Designing an antibody against the chi subunit of DNA polymerase III

How does an antibody hold a surface that changes character from one side to the other? Our site on the chi subunit of DNA polymerase III, from Pseudomonadota, has helices bearing arginines, lysines and a tryptophan next to a strongly acidic loop. A binder must accommodate both charges and pay for the water it strips from them.

The target sequence is MTRIDFHLNVSDHLLYTCRLIRKAYGSGLKIVCYSTRPEVLENLDKLLWTFSEEDFLPHVLSGHPGVADTPIVLTDKADDISHYDLLINLDEQWPPFFARFERLVEIVGTDESNKALARQRYKFYKERGYPLNTFDRATA

We start from this antibody Fv: VH: QVQLKQSDAELVKPGASVKISCKASGYTPERVFYHWVKQKPEQGLDWIGYILPSKNITKYNEKFKDKVTLTADKSSSTASMHLNSLTSEDSAVYFCKRSDNKLEYWGQGTTLTVSS VL: DILMTQSHKFMSTSVGDRVSITCKASQDIETDLAWYQQKPGRSPKVLIYSATNRYTGVPDRFTGSGSGTDFTLTISNVQSEDLTDYFCQQKYNTPYTFGVGTKLELK

Predicted starting complex, target first:
Amino acid sequence: MTRIDFHLNVSDHLLYTCRLIRKAYGSGLKIVCYSTRPEVLENLDKLLWTFSEEDFLPHVLSGHPGVADTPIVLTDKADDISHYDLLINLDEQWPPFFARFERLVEIVGTDESNKALARQRYKFYKERGYPLNTFDRATA
Amino acid sequence: QVQLKQSDAELVKPGASVKISCKASGYTPERVFYHWVKQKPEQGLDWIGYILPSKNITKYNEKFKDKVTLTADKSSSTASMHLNSLTSEDSAVYFCKRSDNKLEYWGQGTTLTVSS
Amino acid sequence: DILMTQSHKFMSTSVGDRVSITCKASQDIETDLAWYQQKPGRSPKVLIYSATNRYTGVPDRFTGSGSGTDFTLTISNVQSEDLTDYFCQQKYNTPYTFGVGTKLELK
Repeated sequence: MTRIDFHLNVSDHLLYTCRLIRKAYGSGLKIVCYSTRPEVLENLDKLLWTFSEEDFLPHVLSGHPGVADTPIVLTDKADDISHYDLLINLDEQWPPFFARFERLVEIVGTDESNKALARQRYKFYKERGYPLNTFDRATA
Repeated sequence: QVQLKQSDAELVKPGASVKISCKASGYTPERVFYHWVKQKPEQGLDWIGYILPSKNITKYNEKFKDKVTLTADKSSSTASMHLNSLTSEDSAVYFCKRSDNKLEYWGQGTTLTVSS
Repeated sequence: DILMTQSHKFMSTSVGDRVSITCKASQDIETDLAWYQQKPGRSPKVLIYSATNRYTGVPDRFTGSGSGTDFTLTISNVQSEDLTDYFCQQKYNTPYTFGVGTKLELK
């Protein structure tokens, strides 16, 4: 059953996501990052190239012919993705395919509208009996 | 073997502009960062910024953003730093550094002297 | 900006001694820290990357340790050529700030 972690009050959530991906990739995990907003995926792609000069993190957007062979995938849909270790949600909606994954991480920003939508997703998972943990990053 | 060769020392007047270059010899991978660092005598190191030529991305330390412009020419493996509106506070040794993931190469430094 | 503090500008030691140089970050930087050596009139030379990894060709008497906010460069069996300047740099977030340096001197 998918284990779900909420990371709350993240002030720079794309940069935070890059560091989370680095840690997970270094542990041998395959990672999928989800958003329905193309600018979020484009900005994450750019940041993965630049946030750490020492760490090259191989990644592609979904639809690229190398998706099956690339440990990190950025996507707005489930099509042709066989990764099942770690899913990172950057969207306001839950990923419809989240249950395929061993772990789901929810990244929640600092503004109230983002938090309110995250509370709806939290309730959705809780009502379905998924294991939930929360981590407050306000003073990290 | 990779080597970074910087342009020669410069003596310039206040208010002038200068271009300091950094040419890499040897192999250049797709993903390389050229960083620039300022060092005044008996002082620490100030990070100026970087350029990632493969993506045409620059990043500046805010305190230098109005002083410095970073460029690169991939075909000649040359990174350049333009400094404008020079004052005596700009007198320093300037280093370029190329980062190839976990490999790191430093230029010899370029001494800039701003004197009336 | 992340402030990197090296509490000792100068440290005295003798050849053969063990010395530890400290660097403290103003916030958690995980392990995104490098140590540099710089001899007079020369460019910096990287000794340690990612807090604990010795750069290629660096003698094993140089050891990096720490994570988070507190970092240490330890030099075992100090040699005469080690009596020079040492800087830390954080590579966690731009601007990639340096410590002010520690000069290792003969006692």

Every structure and outcome here comes from computer prediction, not from measurement. Numbering runs sequentially along each chain. Binder residues carry VH or VL, and all others belong to the target. Each trial mutates the best design so far, which we call the parent.

We begin with VH H35Y, at a CDR-H1 histidine that hydrogen bonds to Glu53. In terms of binding the target, the mutation is predicted to make the binder superior to the parent, so we keep it. The tyrosine rests against Glu53 without that bond, while VH Glu30 gains contact with Trp49 and VL Tyr96 bonds to the Phe51 backbone. The larger ring may help by settling its neighbors.

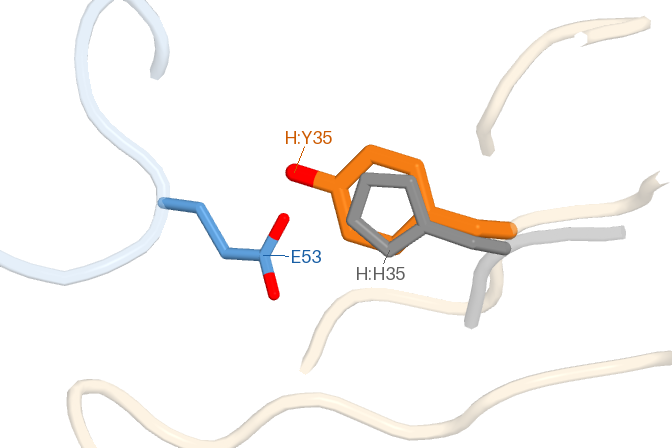
VH H35Y beside Glu53, with the old side chain gray, the new one orange and the target's residues blue. The close-ups each come from a single predicted structure, whose polar contacts are dashed; the description keeps to bonds found in a majority of the models.

Trial 2 pairs VH N101L with VL Y92L. The CDR-H3 asparagine grazes the acidic loop, and the CDR-L3 tyrosine lies against Arg19, bonding through both backbone and side chain. The prediction amounts to a large setback. VH Leu101 adds no real contact, and VL Leu92 keeps the backbone bond but has no hydroxyl to offer. That loss may matter, though either mutation could be responsible.

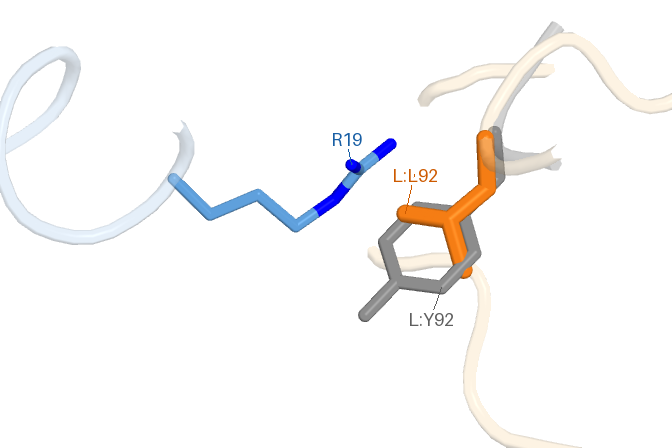
VL Y92L beside Arg19.

Trial 3 combines VL Y92L with VH R31A. This CDR-H1 arginine bonds to the backbone of Trp49, Ser52 and Glu53 and leans on Trp49 and Phe56. Predicted affinity is severely compromised, and the model cannot place the binder reliably. Alanine could make none of those side-chain bonds, a plausible cost on top of any from losing the tyrosine.

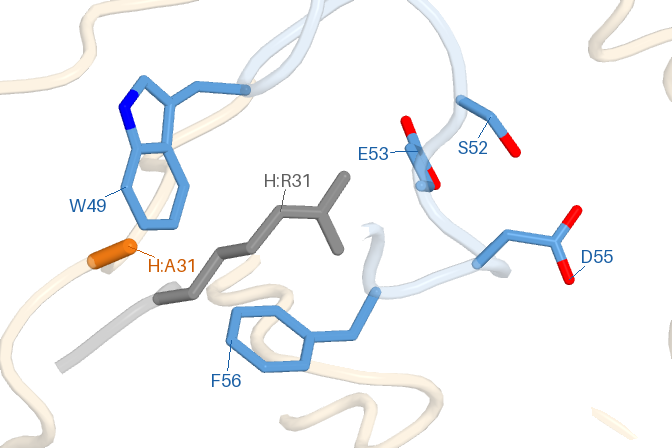
VH R31A with Trp49, Ser52, Glu53 and Phe56.

In trial 4, VL Y96F removes the CDR-L3 hydroxyl that bonds to the Phe51 backbone. Computed affinity comes out about flat, and the parent stays. Phenylalanine only brushes Phe51, so the bond seems dispensable, perhaps because water serves that backbone equally well.

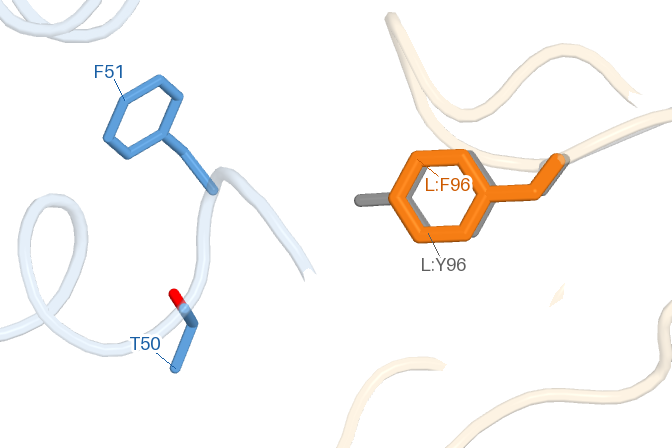
VL Y96F near Thr50 and Phe51.

Trial 5 makes VH F33L and VH Y35H, replacing CDR-H1 rings that touch Thr50 and Glu53, respectively. Following these mutations, the complex shows impaired predicted binding. Leucine still meets Thr50 and histidine regains its bond to Glu53, but VH Glu30 leaves Trp49 and VL Glu30 loses a salt bridge to Arg22. Undoing our earlier gain is the likelier cause.

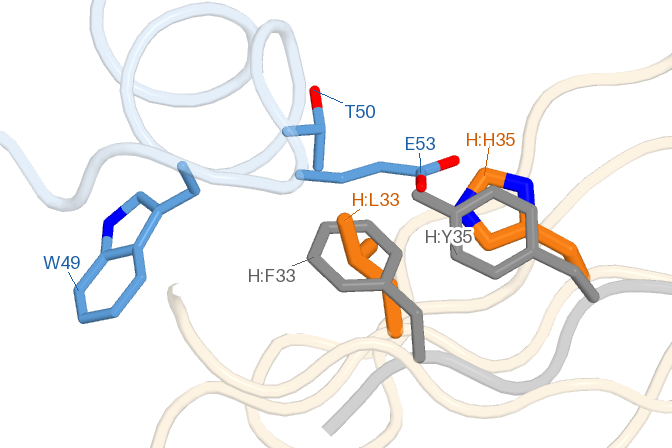
VH F33L and VH Y35H with Trp49, Thr50 and Glu53.

Trial 6 brings together VH R31H, at the backbone-binding arginine, and VL D32S, at a CDR-L1 aspartate paired with Arg22. The model makes this binder far inferior to the parent and finds no dependable arrangement for the complex. Histidine lacks arginine's reach and serine lacks aspartate's charge, so both sides of the site may suffer.

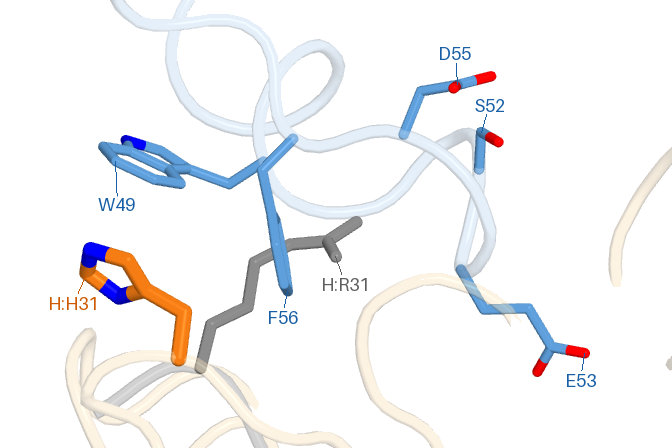
VH R31H with Trp49, Ser52, Glu53 and Phe56.

Trial 7 makes VH D100E in CDR-H3 and VL L33F in CDR-L1, where neither residue has a lasting target contact. In summary, we get a predicted improvement, and both go into the parent. The new side chains also stay off the target, but VL Tyr49 and VL Ser50 now engage Glu54, while VH Lys102 loses its bond to that residue's backbone. The effect is presumably indirect, and we cannot assign it to either mutation.

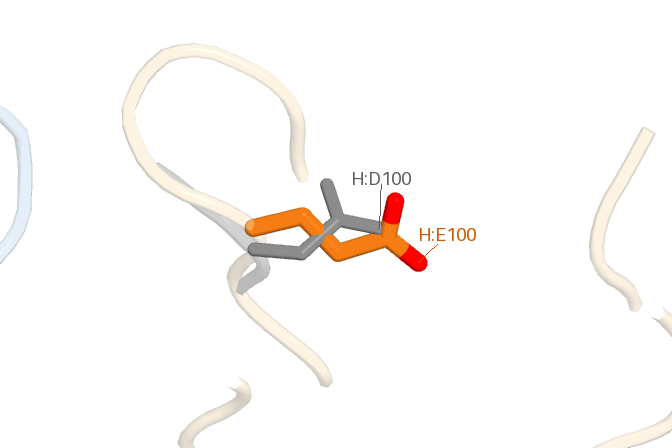
VH D100E, with no target residue close enough to draw.

Trial 8 is VH Y50I, at a CDR-H2 tyrosine resting against Thr50. Its predicted affinity falls in the badly compromised class. Isoleucine leaves Thr50 and only skims Glu53, and contacts with Trp49 and Glu54 slip elsewhere. A short, branched side chain probably cannot span the gap.

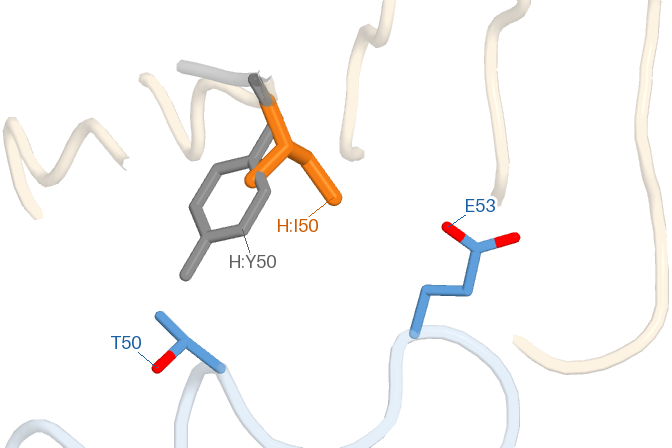
VH Y50I with Thr50 and Glu53.

Trial 9 takes VH Y35H alone, changing the tyrosine that lies against Glu53. Computed affinity goes down. Histidine again bonds to Glu53, yet VH Glu30 and VH Leu52 come away from Trp49. This supports the idea that the surrounding fit matters more than that hydrogen bond.

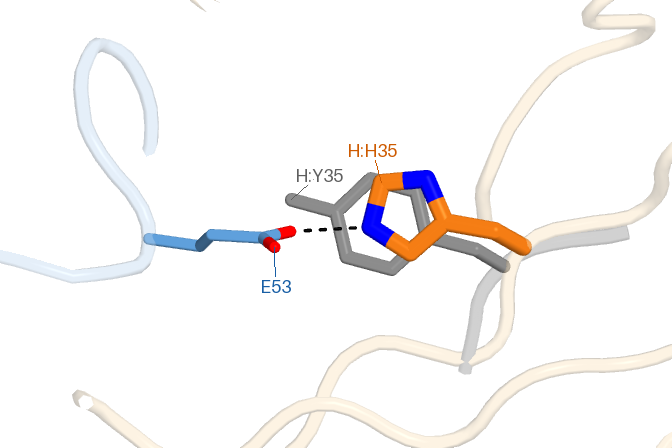
VH Y35H beside Glu53.

Trial 10 combines VH V32T, F33L and E104Q. The valine has no regular contact, the phenylalanine touches Thr50, and the CDR-H3 glutamate sits near the like charge of Glu53. With these mutations, the complex shows improved predicted binding, and all three are carried forward. Threonine stays off the target and leucine makes only glancing contact, while VH Tyr50 now bonds to Thr50 and VH Leu52 closes against it. Glutamine removes the repulsion with Glu53, an attractive explanation that this trial does not isolate.

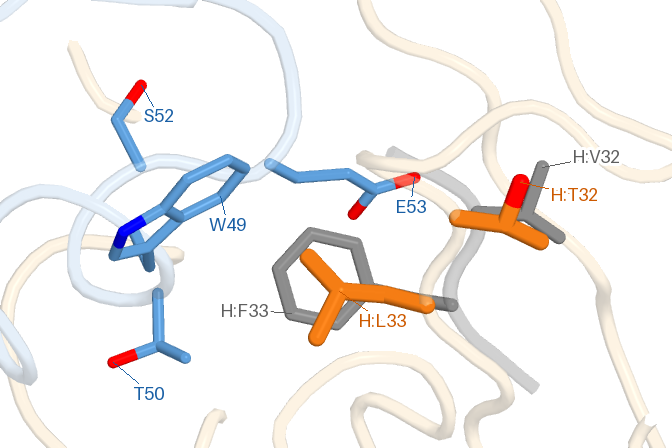
VH F33L and VH V32T with Trp49, Thr50, Ser52 and Glu53.

Trial 11 makes VH R31Y and VH N101I, at the backbone-binding arginine and the asparagine grazing the loop. The resulting binder is expected to be far inferior to the parent. Tyrosine keeps contact with Trp49 and isoleucine reaches Phe56, but the arginine's hydrogen bonds are gone. Nonpolar contact seems a poor substitute, although the mutations share the blame.

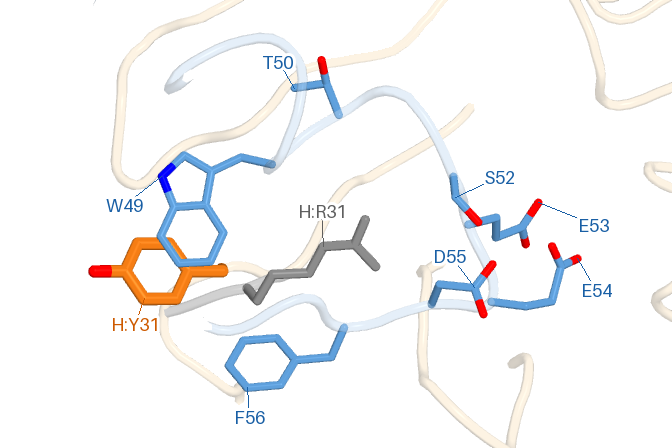
VH R31Y with Trp49, Ser52, Glu53 and Phe56.

Trial 12 introduces VH Y50K, L52R and N101R. The tyrosine bonds to Thr50, the leucine covers Trp49 and Thr50, and the asparagine lightly meets the loop. The computed verdict is a major setback, with no trustworthy structure to inspect. Putting charges against the neutral Trp49 and Thr50 patch may be costly.

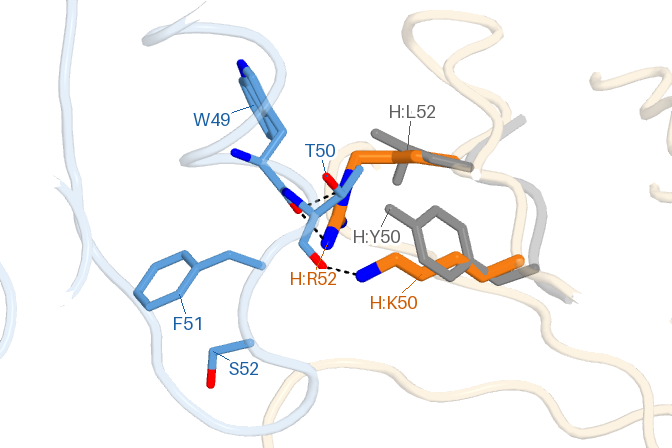
VH L52R and VH Y50K with Trp49, Thr50, Phe51 and Ser52.

Trial 13 pairs VH Y50M with VL D32Y, changing the partners of Thr50 and Arg22. Predicted affinity is essentially unaltered, so we keep the parent. Methionine maintains contact with Thr50, whose hydrogen bond passes to VH Lys59. The new tyrosine bonds to Arg22 and lies against it, Arg19 and Phe51. Each may be a fair substitute, or a gain may be masking a loss.

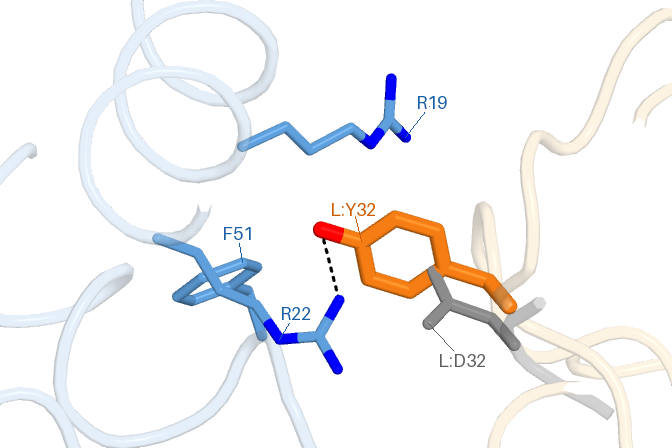
VL D32Y with Arg19, Arg22 and Phe51.

Trial 14 is VH Y35R, again at the tyrosine against Glu53. Computed affinity drops sharply. Arginine does form a salt bridge with Glu53, but VH Arg31 loses its bonds to the Trp49 and Ser52 backbone. With VH Lys97 and VL Lys91 already serving Glu53, another cation probably crowds the site.

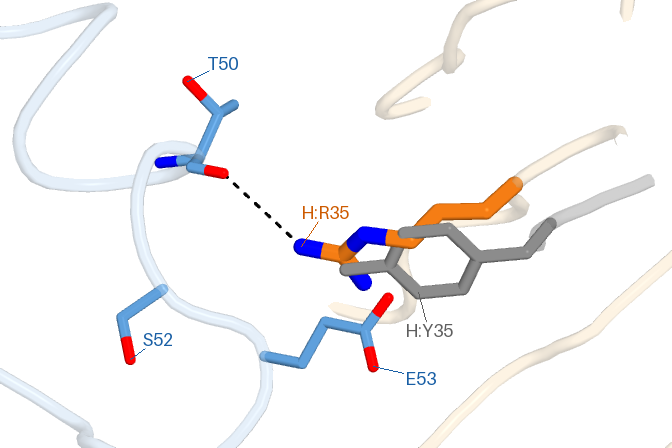
VH Y35R with Thr50, Ser52 and Glu53.

In trial 15, VH S99R replaces a small CDR-H3 residue hydrogen bonded to Glu53. Afterward, the modelled complex shows greatly impaired binding. The new arginine bonds to the Ser52 and Glu53 backbone, exactly where VH Arg31 lets go. The two appear to compete for the same partners.

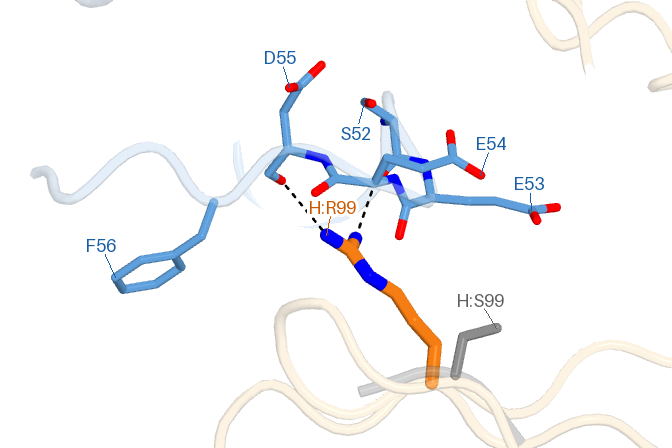
VH S99R with Ser52, Glu53, Glu54 and Phe56.

Trial 16 makes VH I57D, VL S50Y and VL K91N. The isoleucine touches Lys46 and Thr50, the serine brushes Glu54, and the lysine forms salt bridges with Glu53 and Glu54. This binder is predicted to fall far below the parent. Tyrosine gains bonds to Ser52 and Asp55, but aspartate largely withdraws and asparagine cannot keep the salt bridges. Leaving the glutamates less compensated is one likely cost.

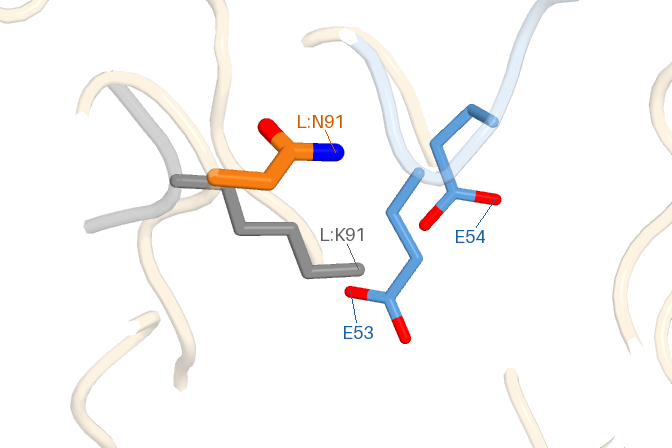
VL K91N with Glu53 and Glu54.

Trial 17 combines VH Y35E, VH N101Y and VL N93Q. The tyrosine rests against Glu53, while the asparagines skim the acidic loop and the Leu15 and Arg19 region, respectively. In sum, the prediction is a large setback. VH Tyr101 reaches Phe56 and the glutamine changes little, but VH Glu35 puts negative charge beside Glu53, and VH Arg31 loosens its hold. Repulsion is a reasonable suspect.

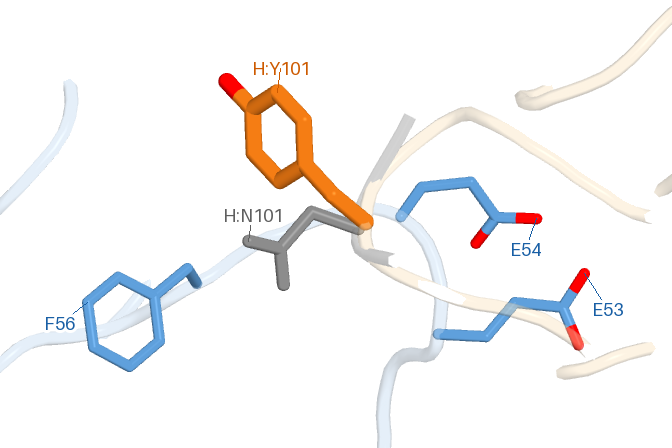
VH N101Y with Glu53, Glu54 and Phe56.

The best design is therefore the one from trial 10, carrying VH V32T, F33L, H35Y, D100E and E104Q with VL L33F. Its interface is modelled with confidence, and it is predicted to bind far better than the start.

Its sequence is VH: QVQLKQSDAELVKPGASVKISCKASGYTPERTLYYWVKQKPEQGLDWIGYILPSKNITKYNEKFKDKVTLTADKSSSTASMHLNSLTSEDSAVYFCKRSENKLQYWGQGTTLTVSS VL: DILMTQSHKFMSTSVGDRVSITCKASQDIETDFAWYQQKPGRSPKVLIYSATNRYTGVPDRFTGSGSGTDFTLTISNVQSEDLTDYFCQQKYNTPYTFGVGTKLELK

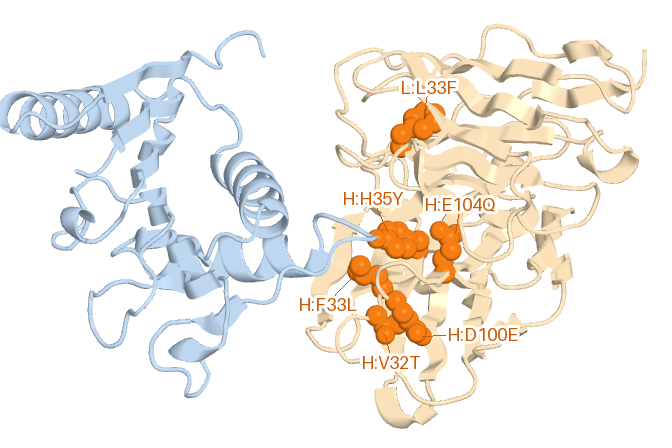
The whole final complex, with the target pale blue, the binder pale orange and side chains that differ from the start as orange spheres.

So what does this target want? The predictions favor meeting Glu53, Glu54 and Asp55 with lysines at VH 97, VH 102 and VL 91, supported by a small serine at VH 99 and tyrosine at VH 35. They favor arginine at VH 31 for the exposed backbone, although it was only ever replaced alongside other mutations. Trp49 and Thr50 suit uncharged cover from VH Leu52, VH Ile57 and a side chain with reach at VH 50. On the basic side, tyrosine at VL 92 serves Arg19, and aspartate, or possibly tyrosine, at VL 32 serves Arg22. The hydroxyl of VL Tyr96 looks optional.

The predictions argue against acidic side chains near Glu53, and also against squeezing in arginines at VH 35 or VH 99. A new salt bridge or hydrogen bond here seems worth little if it displaces the contacts around it.